A nanobody on the surface of an RNA pseudouridine synthase

The surface covered by this nanobody is a mixed one. Its floor is a set of neighboring strands carrying both nonpolar and charged side chains, and its rim is made of loops rich in arginine and alanine. A binder there must cover greasy patches, answer positive charge and fit close to the backbone. The target is an RNA pseudouridine synthase from Planctomycetota, an enzyme of the family that converts uridine in RNA to pseudouridine. No binding was measured for any design described here: structures and effects alike are computed predictions.

Target sequence: MHEPRVLFERSGVIALAKPPGLATQAPPGIDSVERWLRGRLAPGAYLGIPHRLDRAVSGVLLMAATPRAARQLSRQFERRLVAKHYLAIVECRGDLPPSAAGAEWHDQVVKVPDEARARLADAAEGKLALTVARTLAADVPAAGRAILGLEPRTGRMHQLRLQAAARGLPIVGDRLYDPAADTDWSGPAAEAGIEPPIALHAWRIGFRDPDTGADVVAEVPLPDSWPAPARAAVS

Starting nanobody sequence: QVQLQESGGGLVQAGGSLRLSCKASGITFSIYIMTWYRQAPGKERELVALISRAGVTDTVDSVKGRFTISRDNVQNTVYLEMNNLKPEDTAVYYCNASAPGKWLNYWGQGTQVTVSS

The two are predicted to dock like this:
């Protein structure tokens, strides 16, 4: 089933597991996490959306049940106080980052006008995209693939997808940034023009409780749709 | 065991300069991304400047051109050079260290910067 799941609700924060292929927000008449959650809230209840995951991406998503929580979470994202840890399965067409210390991926990134995509840019044109990437398992789930831990320190459009692809490590199933993408991950698209799932998972997010200031970590385990060797290699 | 110790704060007139330092111990400093944050009275803590492991820097627009972050991996120290200081720069300045795979960042105790008009 392609429904979100509520992980917990505290201090006005709603932590959710977003399934891949479901948008965070969408126009009326199109399914989204927002629409699903509003159907479970009282009529007229507040719902704030301080950050988004791409439609194709699975994992932890935070929403706000109060205006205060929305403001506090939005400020944490804007001020880069949020720790974000992603897991990806990549095609290994380039060199893998070191397993322990990782590699620093830094690029200048700009949105492509009138398209839902980004590209690398010159320093004068782009904005810094900074990610630390670590190899968690090589040749998993299969030869020629690997599992990466990706920790973005900036939030540019499609940052992880673009940066990985630029290094010869495109995320499995990512047809937008990998022209040679294998279709075995995503299967047929459910509807024309809808981006299929990719092997990128927002695994953990660290933030501060809006009321108490306590450190909170929310985690969505890898979904059962990921191959068993990949799930075992991370646990 | 991990310690981040800020220094170099103080009282300064508008238009003046200060250099903040943050000395780290108990970590492999060269693999950490180092960040300066600040917190003004009654406000939330906010990012000021970041320096990556490779020395790539990012500064917020409000201080761009006035503040410069740098690091010395031999001395395990990150610096914030603050020039043309304004009263709105008054805050406690915190050093932050973030390593690959770590959930929680390390924080210093902070150093007060006060800019008088």
């Amino acid at each position: 089933m392609h429904e979100p799941r509520v992980l917990f609700e505290r201090s006005g924060v709603i932590a959710l597991a977003k399934p891949p292929g479901l948008a965070t927000q969408a126009p009326p008449g199109i399914d989204s996490v927002e629409r699903w959650l509003r159907g479970r809230l009282a009529p007229g209840a507040y719902l704030g959306i301080p950050h988004r995951l791409d439609r194709a991406v699975s994992g932890v998503l935070l929403m706000a049940a109060t205006p205060r929580a929305a403001r506090q979470l939005s400020r944490q994202f804007e001020r880069r106080l949020v720790a974000k840890h992603y897991l990806a399965i990549v095609e290994c067409r380039g060199d893998l980052p070191p397993s322990a210390a990782g590699a620093e991926w830094h690029d200048q990134v700009v949105k492509v006008p009138d398209e839902a995509r980004a590209r690398l840019a010159d320093a004068a044109e782009g904005k810094l995209a900074l990610t630390v990437a670590r190899t968690l398992a090589a040749d998993v789930p299969a030869a020629g693939r690997a599992i990466l831990g990706l920790e973005p320190r900036t939030g540019r459009m499609h940052q992880l997808r673009l940066q990985a692809a630029a290094r010869g490590l495109p995320i499995v199933g990512d047809r937008l940034y990998d022209p040679a993408a294998d279709t075995d991950w995503s299967g047929p698209a459910a509807e024309a023009g809808i981006e299929p799932p990719i092997a990128l998972h927002a695994w953990r997010i660290g933030f501060r409780d809006p009321d108490t200031g306590a450190d909170v970590v929310a985690e969505v385990p890898l979904p059962d749709s990921w191959p068993a060797p990949a799930r075992a290699a991370v646990s | 065991q991990v310690q981040l110790q800020e220094s170099g704060g103080g009282l300064v007139q508008a238009g003046g300069s200060l250099r903040l330092s943050c000395k780290a111990s108990g970590i492999t400093f060269s693999i950490y991304i180092m960040t300066w944050y600040r917190q003004a009275p009654g406000k939330e803590r906010e990012l000021v400047a970041l320096i990556s492991r490779a020395g790539v820097t990012d500064t917020v627009d409000s201080v761009k051109g006035r503040f410069t972050i740098s690091r010395d991996n031999v001395q395990n120290t990150v610096y914030l050079e603050m020039n043309n200081l304004k009263p709105e720069d008054t805050a406690v300045y915190y050093c932050n260290a973030s390593a690959p795979g770590k959930w929680l960042n390390y924080w210093g105790q902070g150093t007060q910067v006060t800019v008088s008009s």

Residues are numbered straight along each chain as shown, not by an antibody numbering scheme. In the starting model, the binder's second loop (CDR2) lay over the target's Glu104, Leu128 and Leu130, while its third loop (CDR3) reached His85, Val132, Arg153 and Val217. Framework residues, among them Tyr37 and Glu44, met the target around Arg79 to Leu81. Each step below altered the current lead, meaning the best-predicted design up to that point.

The first step paired Arg53Ser in CDR2 with Ser98Ala in CDR3. Arg53 hydrogen-bonded through its side chain to the backbone of the target's Ala101 and Gly102, and through its own backbone to Glu104. Ser98 hydrogen-bonded to Arg153. For the double variant, the predicted strength of binding shrank greatly, and the starting design remained the current lead. The model could not place either new side chain with confidence. Both substitutions removed polar groups that had been in use, which probably contributed, though their separate shares are unknown.

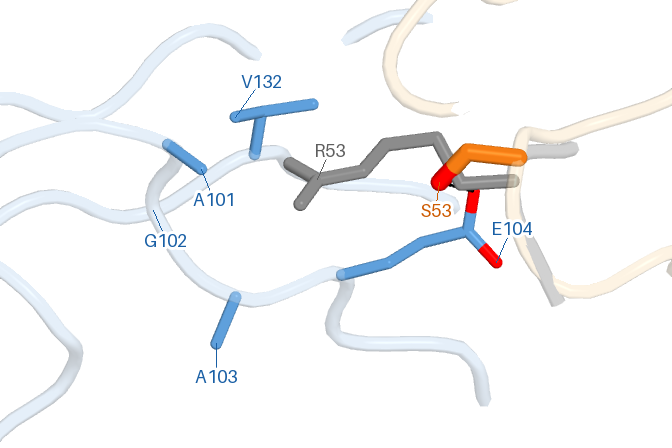
Arg53Ser near the target's Ala101, Gly102 and Glu104, with the old side chain in gray, the new one in orange and target residues in blue. Dashes in these pictures mark polar contacts in a single prediction; the discussion ignores those that don't recur across predictions.

The next step made two changes in CDR3, Lys102Gln and Leu104Phe. Lys102 only grazed the target's His85, and Leu104 had similarly slight contact with Asp215. What the pair produced, where the target is concerned, was tighter predicted binding, and the double variant became the current lead. Gln102 still only grazed His85, whereas Phe104 lay against Asp215 and Val217. The larger nonpolar ring likely covered more of the surface around Val217, although the two substitutions were not tested apart.

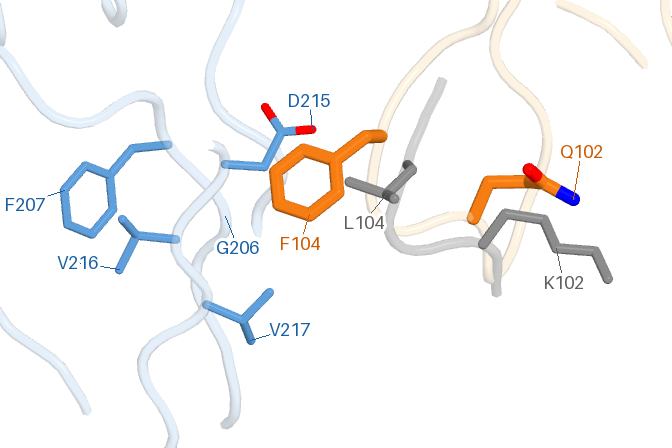
Leu104Phe and Lys102Gln, drawn with the target's Gly206, Phe207, Asp215, Val216 and Val217.

Pro100Ala and Trp103Ile followed, again both in CDR3. Pro100 sat against the target's Ala101 and Val132; Trp103 covered His85, Arg204, Ile205 and Val217. According to the structural model, the pair increased binding to the target, and it was carried forward. Ala100 now touched Arg134, and Ile103 met Ala83, His85, Arg204, Gly206 and Val217. Phe104 also gained contact with Val216, while Tyr37 lost a hydrogen bond to the backbone of Arg79. A compact nonpolar side chain at 103 seems to suit this patch, but the credit cannot be divided between the two changes.

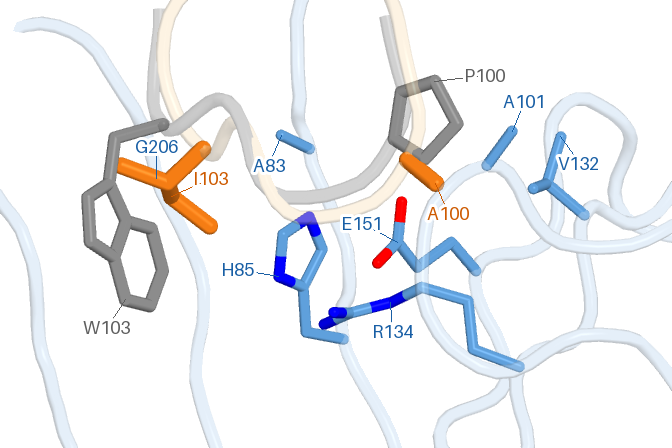
Trp103Ile and Pro100Ala beside target residues including Ala83, His85, Val132, Arg134 and Gly206.

Ala54Tyr altered CDR2 alone. The backbone of Ala54 hydrogen-bonded to the target's Glu104, and the small side chain left little bulk at that point. There was reason to expect, from the computed complex, that Ala54Tyr would make binding much weaker, so the current lead stood. Tyr54 lay against Glu104, but the backbone hydrogen bond was gone. The likely cause is size: a large ring where the chain ran close to the target.

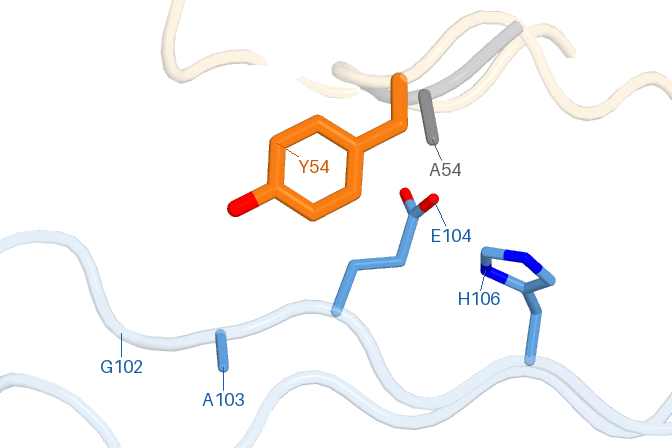
Ala54Tyr beside the target's Gly102, Ala103, Glu104 and His106.

Asp58Met, in CDR2, was then combined with Ser98Asn in CDR3. Asp58 formed a salt bridge with the target's Arg80 and rested on Leu128, while Ser98 hydrogen-bonded to Arg153. The modeled complex suggested that the pair, versus the current lead, loosened binding to the target by a wide margin, and neither change was kept. Met58 still touched Arg80 and Leu128, and Asn98 kept the hydrogen bond to Arg153. Methionine carries no charge, so the lost salt bridge is a plausible cause, though the pairing leaves that unproven.

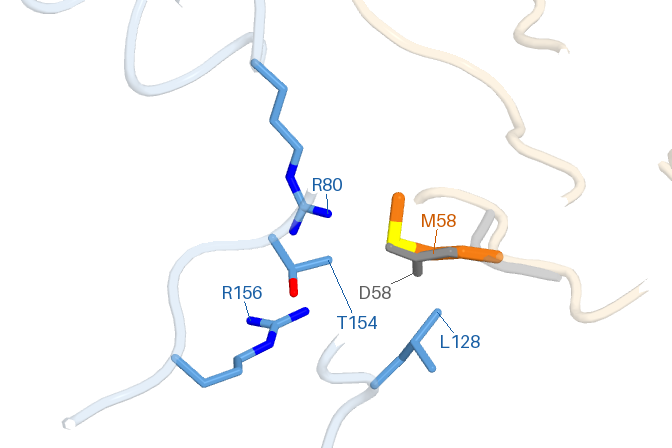
Asp58Met near the target's Arg80, Leu128, Thr154 and Arg156.

Two small CDR3 residues were enlarged together in the next step, Ala99Trp and Ala100Tyr. Ala99 had only slight contact with the target's Glu151 and Arg153, and Ala100 rested on Arg134. Predicted binding after the double substitution was far weaker, and the current lead was unchanged. Neither aromatic side chain could be positioned reliably in the model. Two bulky rings side by side were probably too much for this part of the interface; which did more harm cannot be told.

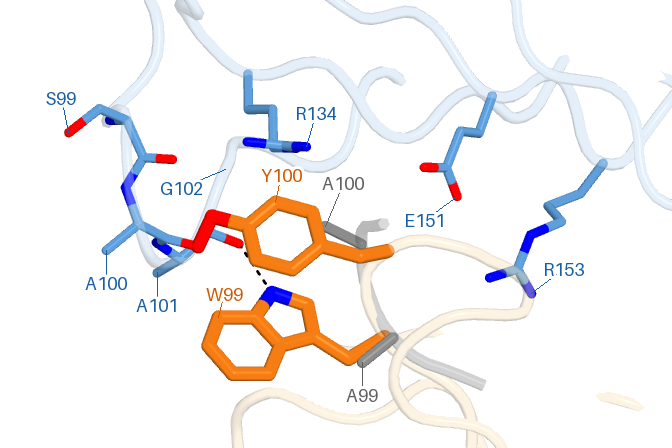
Ala100Tyr and Ala99Trp, drawn with target residues including Ala101, Arg134, Glu151 and Arg153.

Ile103Thr and Phe104Tyr came next, at neighboring CDR3 positions. Ile103 covered the target's Ala83, His85, Arg204, Gly206 and Val217, and Phe104 lay on Gly206, Asp215, Val216 and Val217. For this variant, the predicted strength of binding shrank severely, and both residues stayed as they were in the current lead. Thr103 retained only faint contact with His85 and Arg204, and Tyr104 held no lasting contact at all. Both changes added a polar hydroxyl where nonpolar surface had been at work, a likely reason for the loss, shared in unknown proportion.

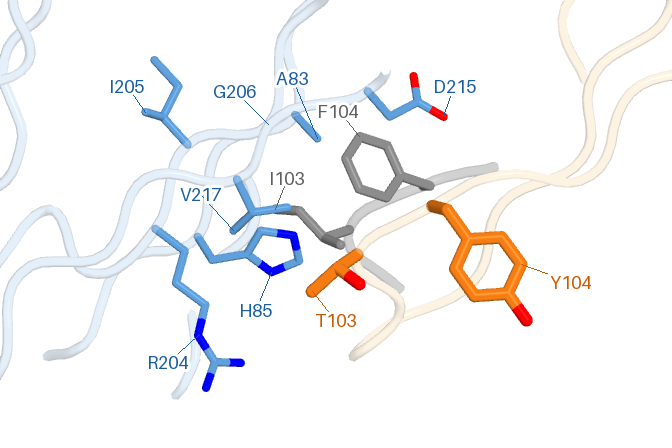
Ile103Thr and Phe104Tyr near target residues including Ala83, His85, Arg204, Asp215 and Val217.

The following step, Ile31Glu, moved to the first loop, CDR1. Ile31 rested against the target's Ala101. What Ile31Glu produced, where the target is concerned, was tighter predicted binding, and the variant became the current lead. Glu31 still rested on Ala101. Elsewhere, Glu44 lost a salt bridge with Arg79, and the backbone of Gln102 lost a hydrogen bond to His85. The contacts therefore do not explain the gain.

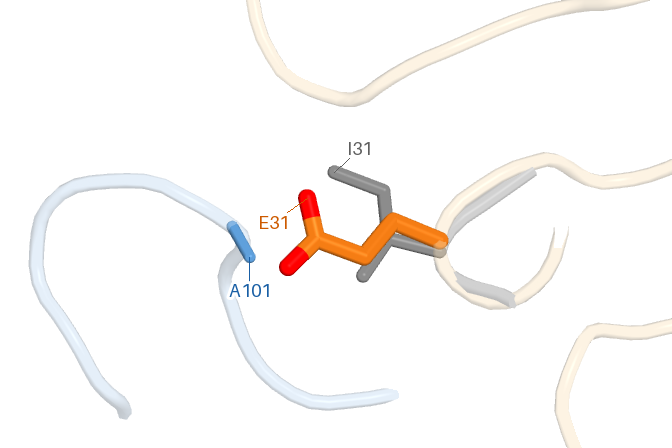
Ile31Glu beside the target's Ala101.

Position 54 in CDR2 was then varied again, as Ala54Ser. Ala54 still offered its backbone hydrogen bond to the target's Glu104. According to the structural model, Ala54Ser left binding to the target essentially unaffected, and the current lead kept its alanine. Ser54 preserved the backbone hydrogen bond and added one from its side chain, also to Glu104, while Ser98 lost its hydrogen bond to Arg153. The gain and the loss may have offset each other. Serine is small enough to keep the backbone contact that tyrosine had cost.

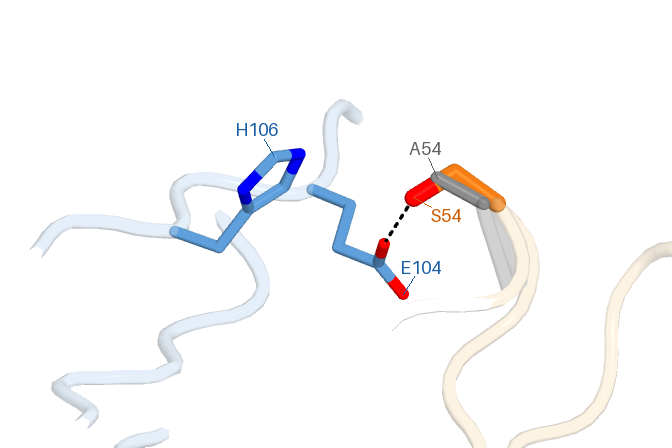
Ala54Ser near the target's Glu104 and His106.

Thr28Ile in CDR1 was paired with Ser98Asp in CDR3. Thr28 had no lasting contact with the target; Ser98 hydrogen-bonded to Arg153. There was reason to expect binding neither appreciably stronger nor weaker, and the current lead was retained. Ile28 remained out of contact, while Asp98 formed a salt bridge with Arg153. Opposite charges suit each other here, yet the contacts do not show why the new salt bridge brought no predicted advantage.

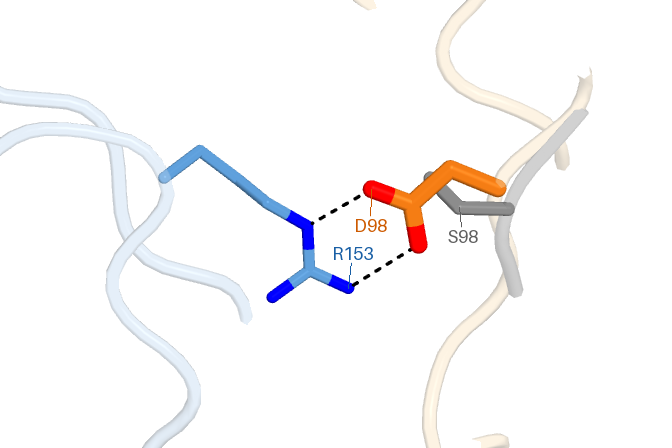
Ser98Asp beside the target's Arg153.

Ile33Arg in CDR1 and Arg53Glu in CDR2 were introduced together. Ile33 rested on the target's Arg153. Arg53 still hydrogen-bonded to the backbone of Ala101 and Gly102, and through its own backbone to Glu104. The modeled complex suggested that the pair, versus the current lead, loosened binding to the target drastically, and it was not carried forward. No dependable placement emerged for either new residue. Each substitution set like charge near like, arginine by Arg153 and glutamate by Glu104, so repulsion is a reasonable inference, though the two effects were not separated.

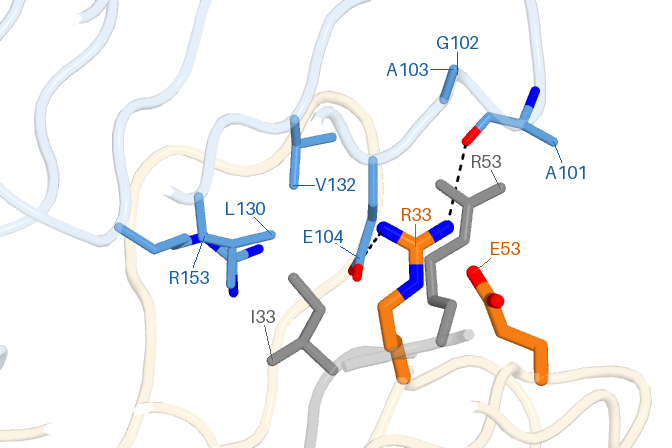
Ile33Arg and Arg53Glu, drawn with target residues including Ala101, Gly102, Glu104 and Arg153.

Gln102Tyr and Phe104Met returned to CDR3. Gln102 only brushed the target's His85, whereas Phe104 lay against Asp215 and Val217. Predicted binding after the two changes was about the same, and the current lead stood. Tyr102 brushed His85 just as lightly, and Met104 covered the same two residues as phenylalanine had. Since methionine is also large and nonpolar, it probably served as a fair replacement.

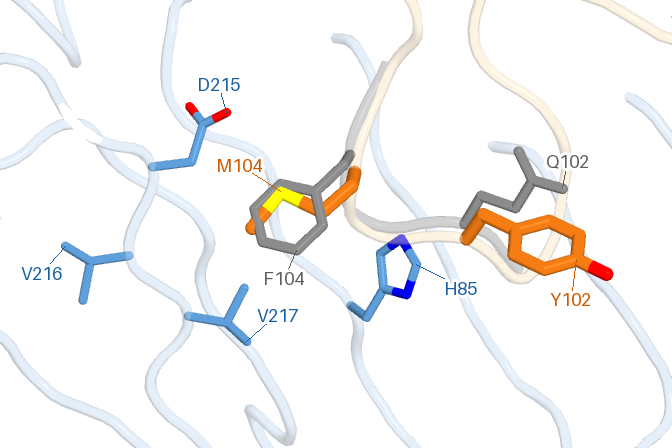
Phe104Met and Gln102Tyr near the target's His85, Asp215, Val216 and Val217.

Ser52Asn was a single change in CDR2. Ser52 hydrogen-bonded to the target's Glu104 and rested on Leu130. For the Ser52Asn variant, the predicted strength of binding grew, and it became the current lead. Asn52 kept the hydrogen bond and now lay against Glu104 itself, while the whole binder shifted on the surface. Ile33 moved from Arg153 to Glu104, Tyr37 exchanged a hydrogen bond to the backbone of Arg80 for one to that of Arg153, and Glu31 left Ala101. The larger polar side chain may favor this new arrangement.

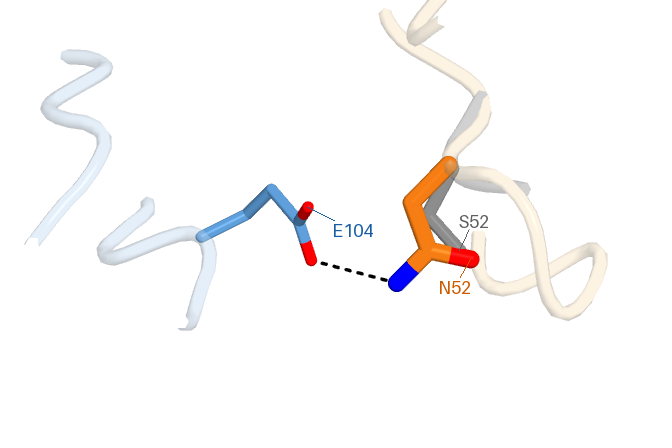
Ser52Asn at the target's Glu104, with the old binder laid onto the new pose.

Asn52Thr tested the same position from the new lead. Asn52 hydrogen-bonded to the target's Glu104 and lay against it. What Asn52Thr produced, where the target is concerned, was weaker predicted binding, and asparagine was retained. Thr52 kept both interactions and added contact with Leu130, so its own contacts do not account for the loss. The binder shifted again, however: Ile33 left Glu104, and Tyr37 resumed its hydrogen bond to the backbone of Arg80. Losing the arrangement seen with asparagine may be what mattered.

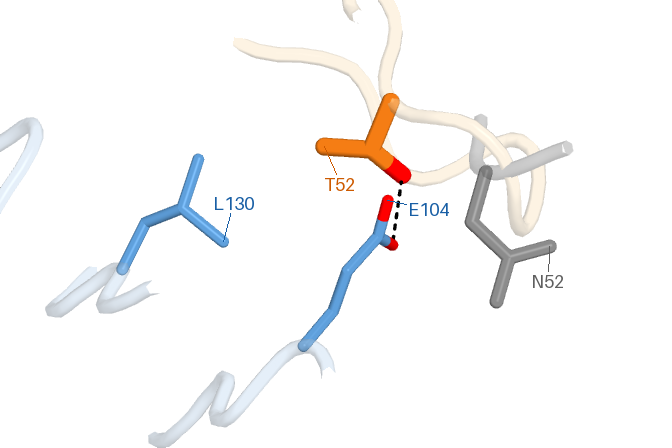
Asn52Thr near the target's Glu104 and Leu130.

Asn52Tyr placed an aromatic ring at this CDR2 position, where Asn52 had been hydrogen-bonding to the target's Glu104 and resting on it. According to the structural model, Asn52Tyr decreased binding to the target severely, and the current lead was unchanged. The computed pose was too uncertain to assign new contacts. Tyrosine is much larger than serine, threonine or asparagine, and bulk is the likeliest objection.

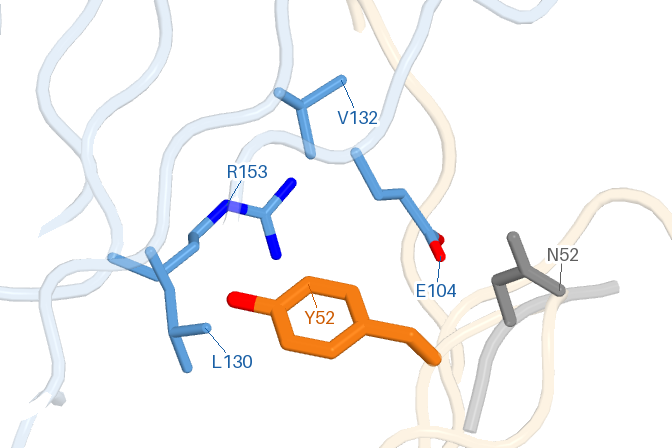
Asn52Tyr, drawn with the target's Glu104, Leu130, Val132 and Arg153.

Asp58Glu lengthened an acidic side chain in CDR2 without altering its charge. In the shifted pose, Asp58 hydrogen-bonded to the target's His106 and rested on His106 and Leu128. There was reason to expect that Asp58Glu would make binding far weaker, and aspartate was kept. Glu58 still touched His106 and Leu128, but its hydrogen bond went to Gln108 instead. Nearby, Val60 lost contact with Lys127, and Asp61 lost its backbone hydrogen bond to Gln108 and its contact with Gly126. The extra length probably disturbed these neighbors.

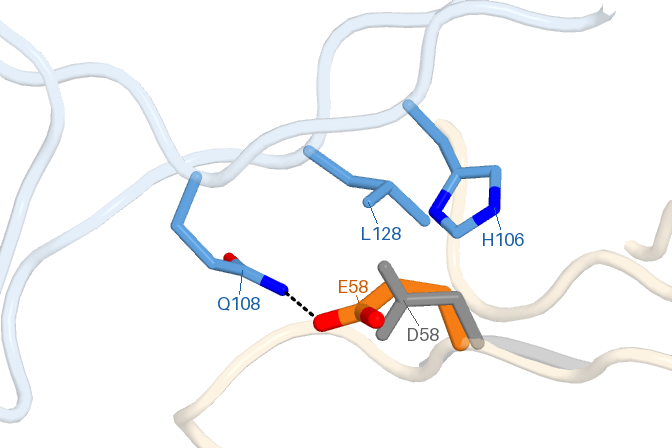
Asp58Glu beside the target's His106, Gln108 and Leu128.

The best design overall was thus the one that gained Ser52Asn, which also carried Ile31Glu, Pro100Ala, Lys102Gln, Trp103Ile and Leu104Phe. Its predicted binding was far stronger than that of the starting nanobody, and its modeled interface was confident.

Best design sequence: QVQLQESGGGLVQAGGSLRLSCKASGITFSEYIMTWYRQAPGKERELVALINRAGVTDTVDSVKGRFTISRDNVQNTVYLEMNNLKPEDTAVYYCNASAAGQIFNYWGQGTQVTVSS

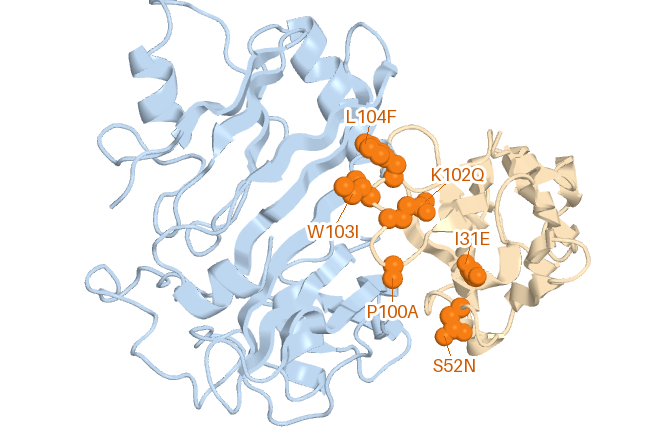
The whole complex of the best design, with the target in pale blue, the binder in pale orange and the side chains that differ from the start as orange spheres.

Taken together, the predictions favor a binder that meets this target with three kinds of side chain. Around the target's His85, Asp215 and Val217, they favor nonpolar residues at binder positions 103 and 104. Isoleucine served well at 103, and phenylalanine or methionine at 104, whereas threonine and tyrosine, tried together, did badly. Around Glu104, they favor a compact polar residue at 52, with asparagine ahead of serine and threonine, and a small one at 54, where alanine and serine were about equal. Tyrosine was strongly disfavored at both.

The third need is polar or charged groups of the right length. Aspartate at 58 was preferred to glutamate, and methionine also fared badly there, though in a pair. Arg53 appears valuable for its hydrogen bonds around Ala101 to Glu104; serine and glutamate both failed there, each alongside another change. Position 98, facing Arg153, seemed to accept serine or aspartate. Framework acids help too in the best model, where Glu44 and Glu46 paired with the target's Arg80 and Lys127.

What the predictions advise against is bulk at 52 and 54, and probably at 99 and 100, along with positive charge near Arg153 and negative charge close to Glu104. That last caution has a limit: glutamate at 31 was favored for reasons the contacts do not reveal. Position 102, which barely met the target, appears to matter less.